# Designing a minibinder for a DUF473 protein

How can one small chain suit a surface that mixes oily side chains, charges and exposed backbone? Nonpolar groups need burial, while polar groups need partners to replace the water they lose. This site on a DUF473 domain-containing protein from Methanococcaceae poses both problems for a 65-residue minibinder. All structures and binding changes here are computed by a model, not measured.

Target sequence: MKVVVLTGIAPEGISKLVNNHLYTFNLKNFTNIIAITSSLDIGDFVFLTEMPKEDTIPGTEGVIAQIKSLKIVTQKEKLPYNEETEYVIAKIQLEVVGYGACVEIMDSKELLPITATVKINSIYN

Starting binder: NRRIYMSANIITLKDEEDKEIFKSILIAYMNGEIDSEELVELLYDNLGIVTTDYDLEDDEDDDDQ

In silico complex, binder last:
Amino acid sequence: MKVVVLTGIAPEGISKLVNNHLYTFNLKNFTNIIAITSSLDIGDFVFLTEMPKEDTIPGTEGVIAQIKSLKIVTQKEKLPYNEETEYVIAKIQLEVVGYGACVEIMDSKELLPITATVKINSIYN
Amino acid sequence: NRRIYMSANIITLKDEEDKEIFKSILIAYMNGEIDSEELVELLYDNLGIVTTDYDLEDDEDDDDQ
Repeated sequence: MKVVVLTGIAPEGISKLVNNHLYTFNLKNFTNIIAITSSLDIGDFVFLTEMPKEDTIPGTEGVIAQIKSLKIVTQKEKLPYNEETEYVIAKIQLEVVGYGACVEIMDSKELLPITATVKINSIYN
Repeated sequence: NRRIYMSANIITLKDEEDKEIFKSILIAYMNGEIDSEELVELLYDNLGIVTTDYDLEDDEDDDDQ
């Protein structure tokens, strides 16, 4: 199956997804935020890996999940000494579907998400 | 000292045009064409927003690098 890849995902988040079958991820990497907002909708599938984008290659293993909800949040945080920080977060709720490995990595432009052909090795029941 | 209350804005991407605007603004930031203040201003000026109170404690861990 051909899916968009979310890279650099914390192993703890993947463990929570697998153990609880459902987990809401807080994504701050803009390549990942673009991945889930550009061509995907609720009900679409993604492939999650802990590997960074540059290390995501054929044979990379990961989790296949379905998008259940998505919220894009922006905020200013007031820090001590009159400092402010501004950031964008995507809160994406994913439901585990199965496990697989990358077979083919498709055209990957420097700042843009990876799309891959993934072989499904097992389906979560 | 971690009881900082913040207002947050939820960005609404209502159609494909909004998604392309959002993508373009993020890419401009990633390319160094705009800074973080300009990023947020452009999102607010060009996309639909809903302001809400946001609990920082619910959002303390990042799930990606």

Each step makes replacements in the parent, the best design so far. Target residues are labelled as such, and all others belong to the binder.

## The acidic tail and the helices

Step 1. What happens when D62I and D63N remove two charges from the tail?

Prediction: The variant ranks about the same, so the parent stays. I62 gives up the salt bridge to target K28. N63 loses target Y23 but keeps hydrogen bonds to the backbone of target A10 and N26. The lost contacts appear dispensable here.

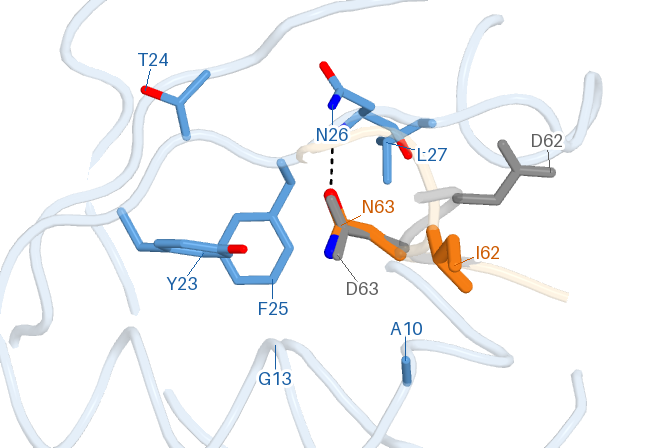
D62I and D63N near target A10, Y23, F25 and N26, with old side chains gray, new ones orange and target residues blue. Only one of the repeated predictions is pictured each time, with dashes for its possible hydrogen bonds; some don't hold up in repeat predictions, and the text doesn't count them.

Step 2. How does the binder fare with L26V in helix 1 and S36Y in helix 2?

Prediction: Binding is far weaker, and the model cannot place the binder reliably. L26 nestles against target F30, I33 and I34, whereas S36 only grazes target E86. Valine may be too short for that nonpolar patch, though the bulky tyrosine could also contribute.

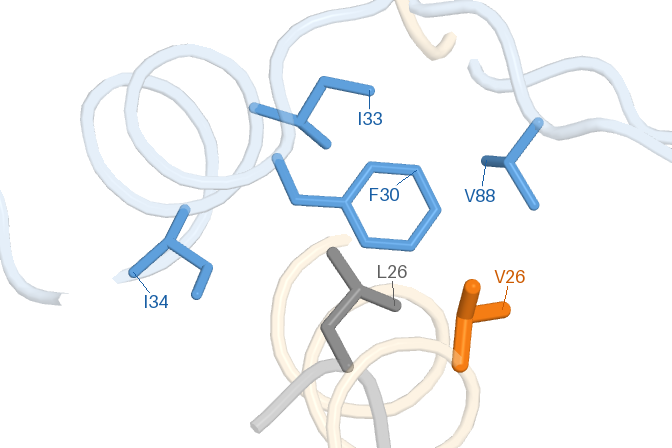
L26V overlaid on the parent's pose, beside target F30, I33 and I34.

Step 3. What about F22I and L26I in helix 1, with E37M in helix 2?

Prediction: This variant ranks far lower, with no dependable pose. In the parent, F22 lies against target I33, T37 and I72, while E37 hardly reaches the target. Both isoleucines remain nonpolar but branch close to the backbone, so shape may matter as well as oiliness.

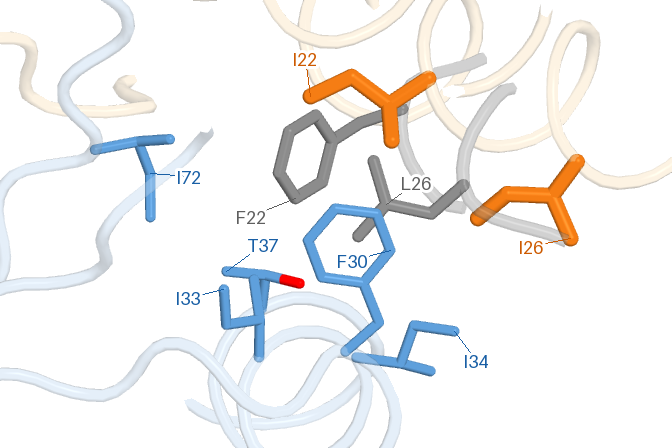
F22I and L26I overlaid on the parent's pose, beside target F30, I33, I34, T37 and I72.

Step 4. What follows from S7P in strand 1, Y44R in helix 2 and D63S in the tail?

Prediction: The modelled interaction gets weaker. R44 loses the tyrosine's packing and hydrogen bond with target T74, and S63 drops the aspartate's network with target A10, Y23, F25 and N26. Proline, lacking a backbone NH, also suits strands poorly. Any of these could be responsible.

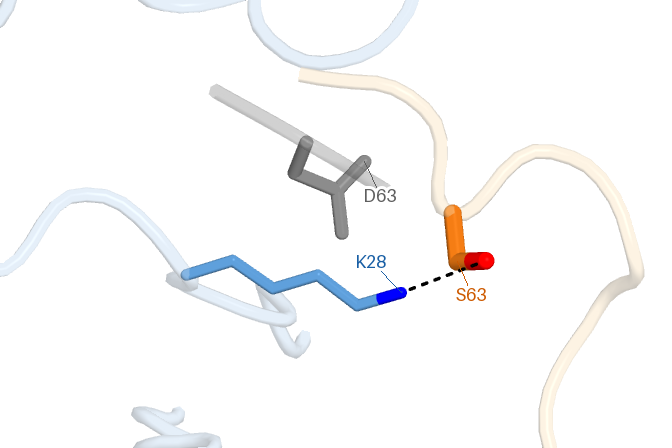
D63S near target K28, with the parent overlaid on the new pose.

## Strand 1 and its surroundings

Step 5. Do Y54M and L56K, in the loop leading into the tail, make a difference?

Prediction: The ranking hardly moves. M54 abandons the tyrosine's contacts with target V73 and K91, while K56 gains a hydrogen bond to target Y87. The changes may cancel, or neither may matter much.

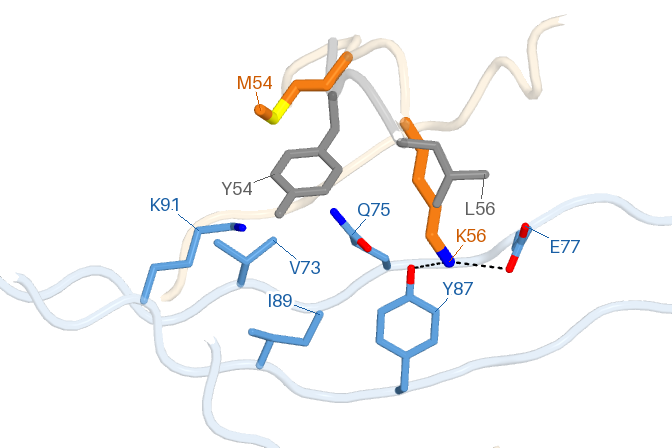
Y54M and L56K near target V73, Y87 and K91.

Step 6. Where do I10G in strand 1 and D59E in the tail leave the design?

Prediction: It binds far worse, and its placement becomes uncertain. In the parent, I10 rests on target K71 and D59 pairs with target K91. Glutamate preserves the charge, so glycine is the likelier cause: it removes a side chain and could loosen a strand that pairs with the target's backbone.

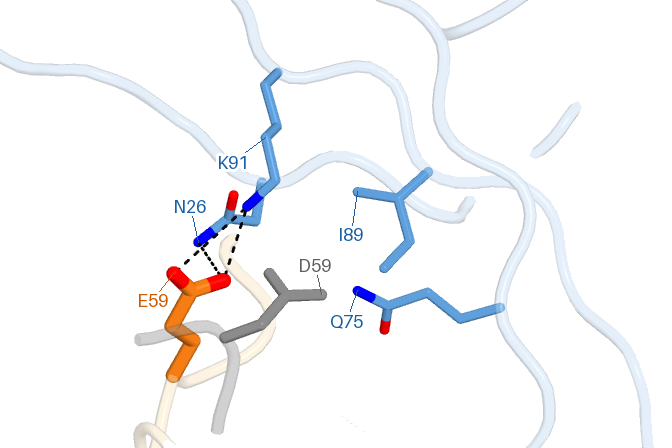
D59E near target N26 and K91.

Step 7. What if strand 1 takes I10F while helix 2 takes E37D and Y44M?

Prediction: Binding is essentially unchanged. F10 leans on target V73 instead of K71, and D37 remains peripheral. M44 loses target T74, suggesting that the tyrosine's hydrogen bond is not essential, although added packing by N9 and L13 may compensate.

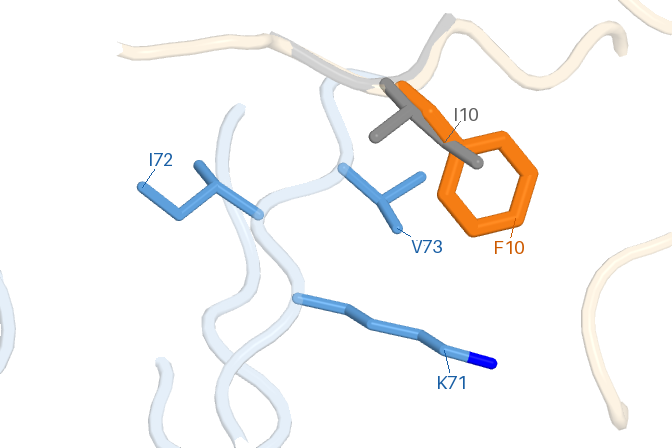
I10F beside target K71, I72 and V73.

Step 8. How does strand 1 respond to M6Q and A8R?

Prediction: The interaction gets much weaker, with no trustworthy pose. The parent's M6 lies along target Q75, K76 and E77, and A8 skims target V73, T74 and Q75. Polar glutamine may pack less well, or the long arginine may crowd the paired strands.

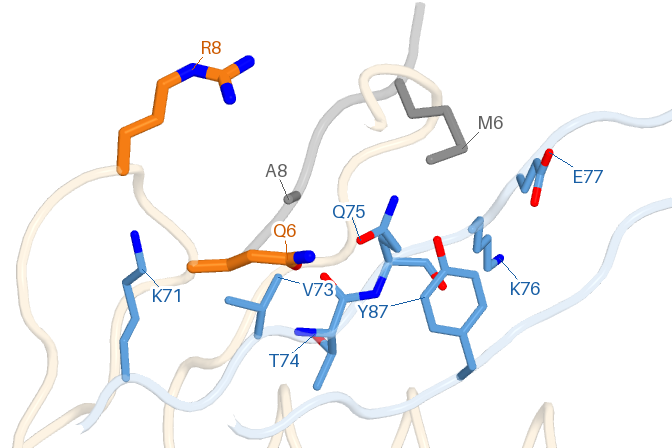
M6Q and A8R overlaid on the parent's pose, along target V73 through E77.

## Across the helices, strand and tail

Step 9. What comes of E16K in helix 1, S36K in helix 2 and D59E in the tail?

Prediction: The variant ranks level with the parent. K36 hydrogen-bonds to target T85 and touches target E86, while K16 and E59 find no lasting partner. Losing the salt bridge to target K91 has no evident net cost.

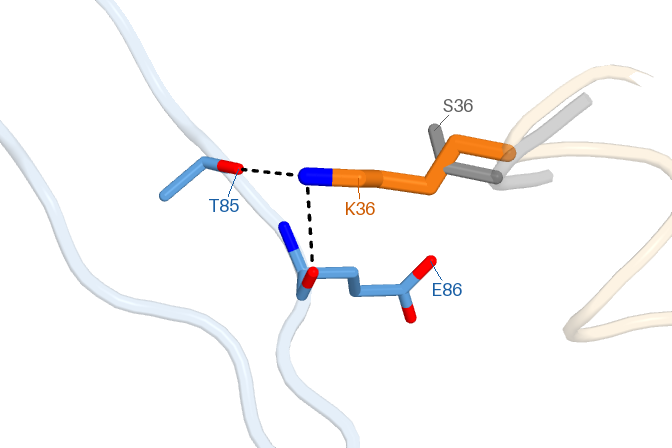
S36K beside target T85 and E86.

Step 10. And if D59E comes with I10V in strand 1 and E37K in helix 2?

Prediction: Again, binding barely changes. V10 still meets target K71, K37 rests against target E86, and E59 keeps the salt bridge while adding a hydrogen bond to target N26. Tolerance of D59E further implicates glycine in step 6.

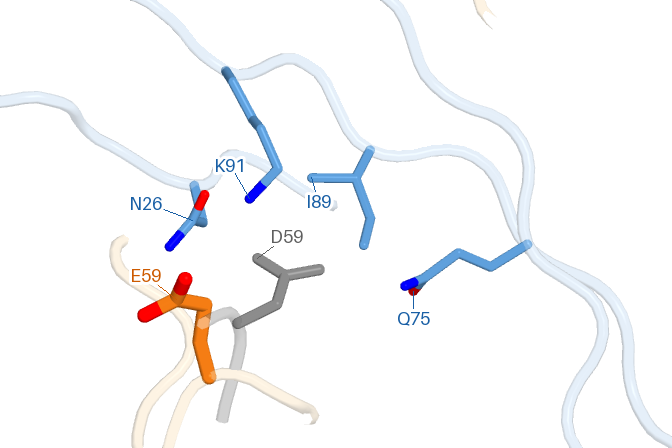
D59E near target N26 and K91.

Step 11. What do M6A in strand 1, L26K in helix 1 and E37D in helix 2 do together?

Prediction: The design ranks much lower and has no convincing pose. E37D was tolerated in step 7, which points toward the other replacements. Lysine would bring a charge to the oily patch of target F30, I33 and I34, and alanine lacks methionine's reach along the target strand.

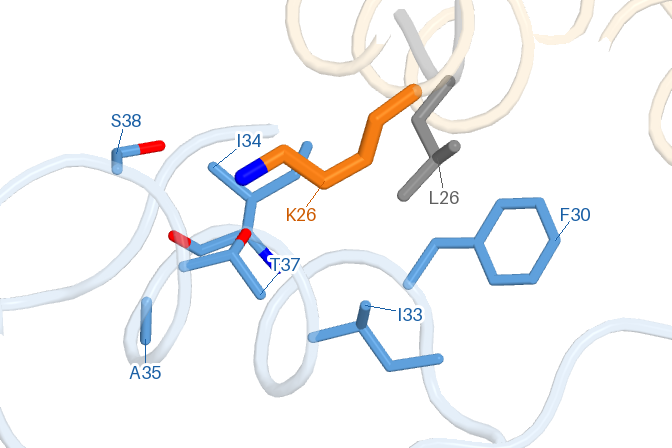
L26K overlaid on the parent's pose, beside target F30, I33 and I34.

Step 12. How do I27L in helix 1 and L39T and V40I in helix 2 compare?

Prediction: Binding is stronger, and all three replacements enter the new parent. L27 settles onto target I34 and L112, which isoleucine only brushed. I40 extends valine's contact with target E86 to target T74 and Y87. T39 gives up most of leucine's packing on target F30 and V88. Fuller packing at 27 and 40 plausibly outweighs that loss, though no replacement is tested alone.

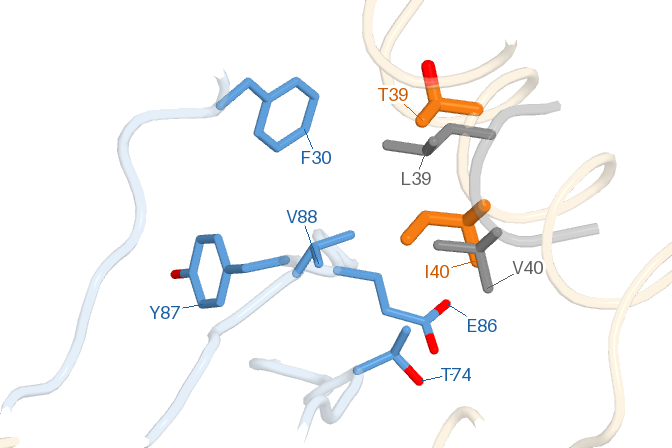
L39T and V40I near target F30, T74, E86, Y87 and V88.

Step 13. What is the effect of N9Y in strand 1 and E60P in the tail?

Prediction: The variant ranks higher and becomes the parent. Y9 keeps the backbone pairing with target T74 but loses asparagine's additional hydrogen bond. P60 makes only glancing contacts, while D59 now engages target N26 and K91. The replaced residues' contacts do not explain the gain, though proline might stiffen the tail usefully.

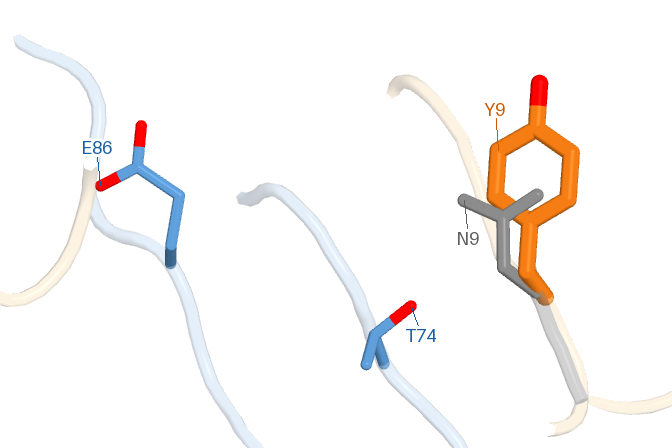
N9Y near target T74 and E86.

Step 14. What happens with S36Q in helix 2 and D63N in the tail?

Prediction: This design binds worse. Q36 trades serine's hydrogen bond to target E86 for bonds to that residue's backbone and target T85. The parent's tail has shifted since step 1, so D63 now bonds to target N32 and the backbone of target K28 and N29. N63 loses much of this network, which may favor a charged acceptor.

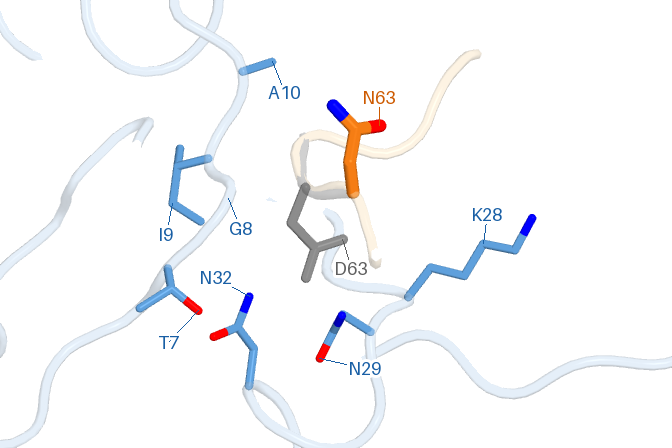
D63N near target G8, K28, N29 and N32.

Step 15. How do Y5R in strand 1 and L26F in helix 1 fare?

Prediction: Binding is far weaker, and no reliable pose emerges. Arginine replaces a ring that lies on target Q75 and E77, and phenylalanine may be too bulky against target F30, I33 and I34. Every replacement of L26 accompanies a large drop, although always alongside other changes.

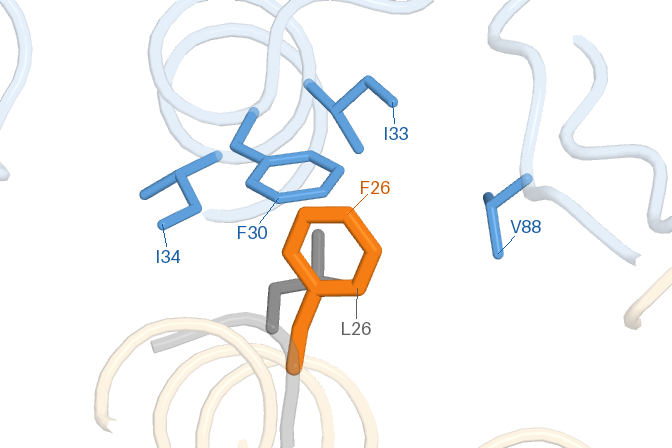
L26F overlaid on the parent's pose, beside target F30, I33 and I34.

Step 16. What results from Y5F in strand 1, S36Q in helix 2 and D62I in the tail?

Prediction: The rank is about the same, and the parent is kept. F5 makes lighter contact than tyrosine. I62 swaps hydrogen bonds with target A10, Y23 and N26 for packing on target K28 and I89. Q36 bonds as in step 14, making D63N the likelier cause of that step's decline.

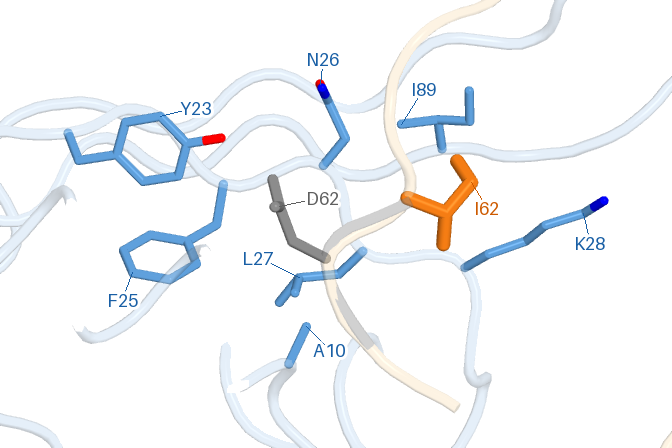
D62I near target A10, Y23, N26, K28 and I89.

## What this target wants

The best design comes from step 13 and carries I27L, L39T, V40I, N9Y and E60P. It is predicted to bind better than the start, with a confidently modelled interface.

Final binder: NRRIYMSAYIITLKDEEDKEIFKSILLAYMNGEIDSEETIELLYDNLGIVTTDYDLEDDPDDDDQ

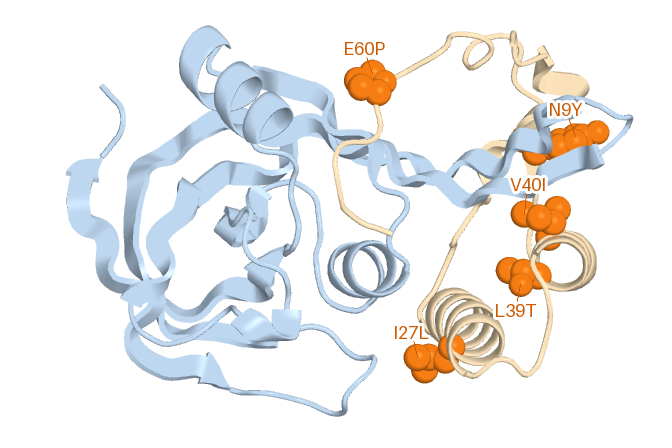
The final complex, with the target pale blue, the binder pale orange and side chains that differ from the start as orange spheres.

The predictions favor a closely fitted nonpolar face on helix 1. F22, L26, L27, Y29 and M30 cover the patch around target F30, I33 and I34, with leucine apparently the best fit tried at 26. On helix 2, I40 packs against target T74 and E86.

They also favor an intact strand pairing with target I72, T74, K76 and K78, retaining Y5, M6, a small residue at 8 and a nonpolar side chain at 10. Y9 and P60 are favored as a pair. The tail tolerates several lost salt bridges, but aspartate seems preferable at 63 when it reaches target N29 and N32.

Since replacements always come in groups, the cautions are inferences: avoid changing size, branching or charge at 26, putting glycine at 10, or making bulky or polar replacements around 5, 6 and 8.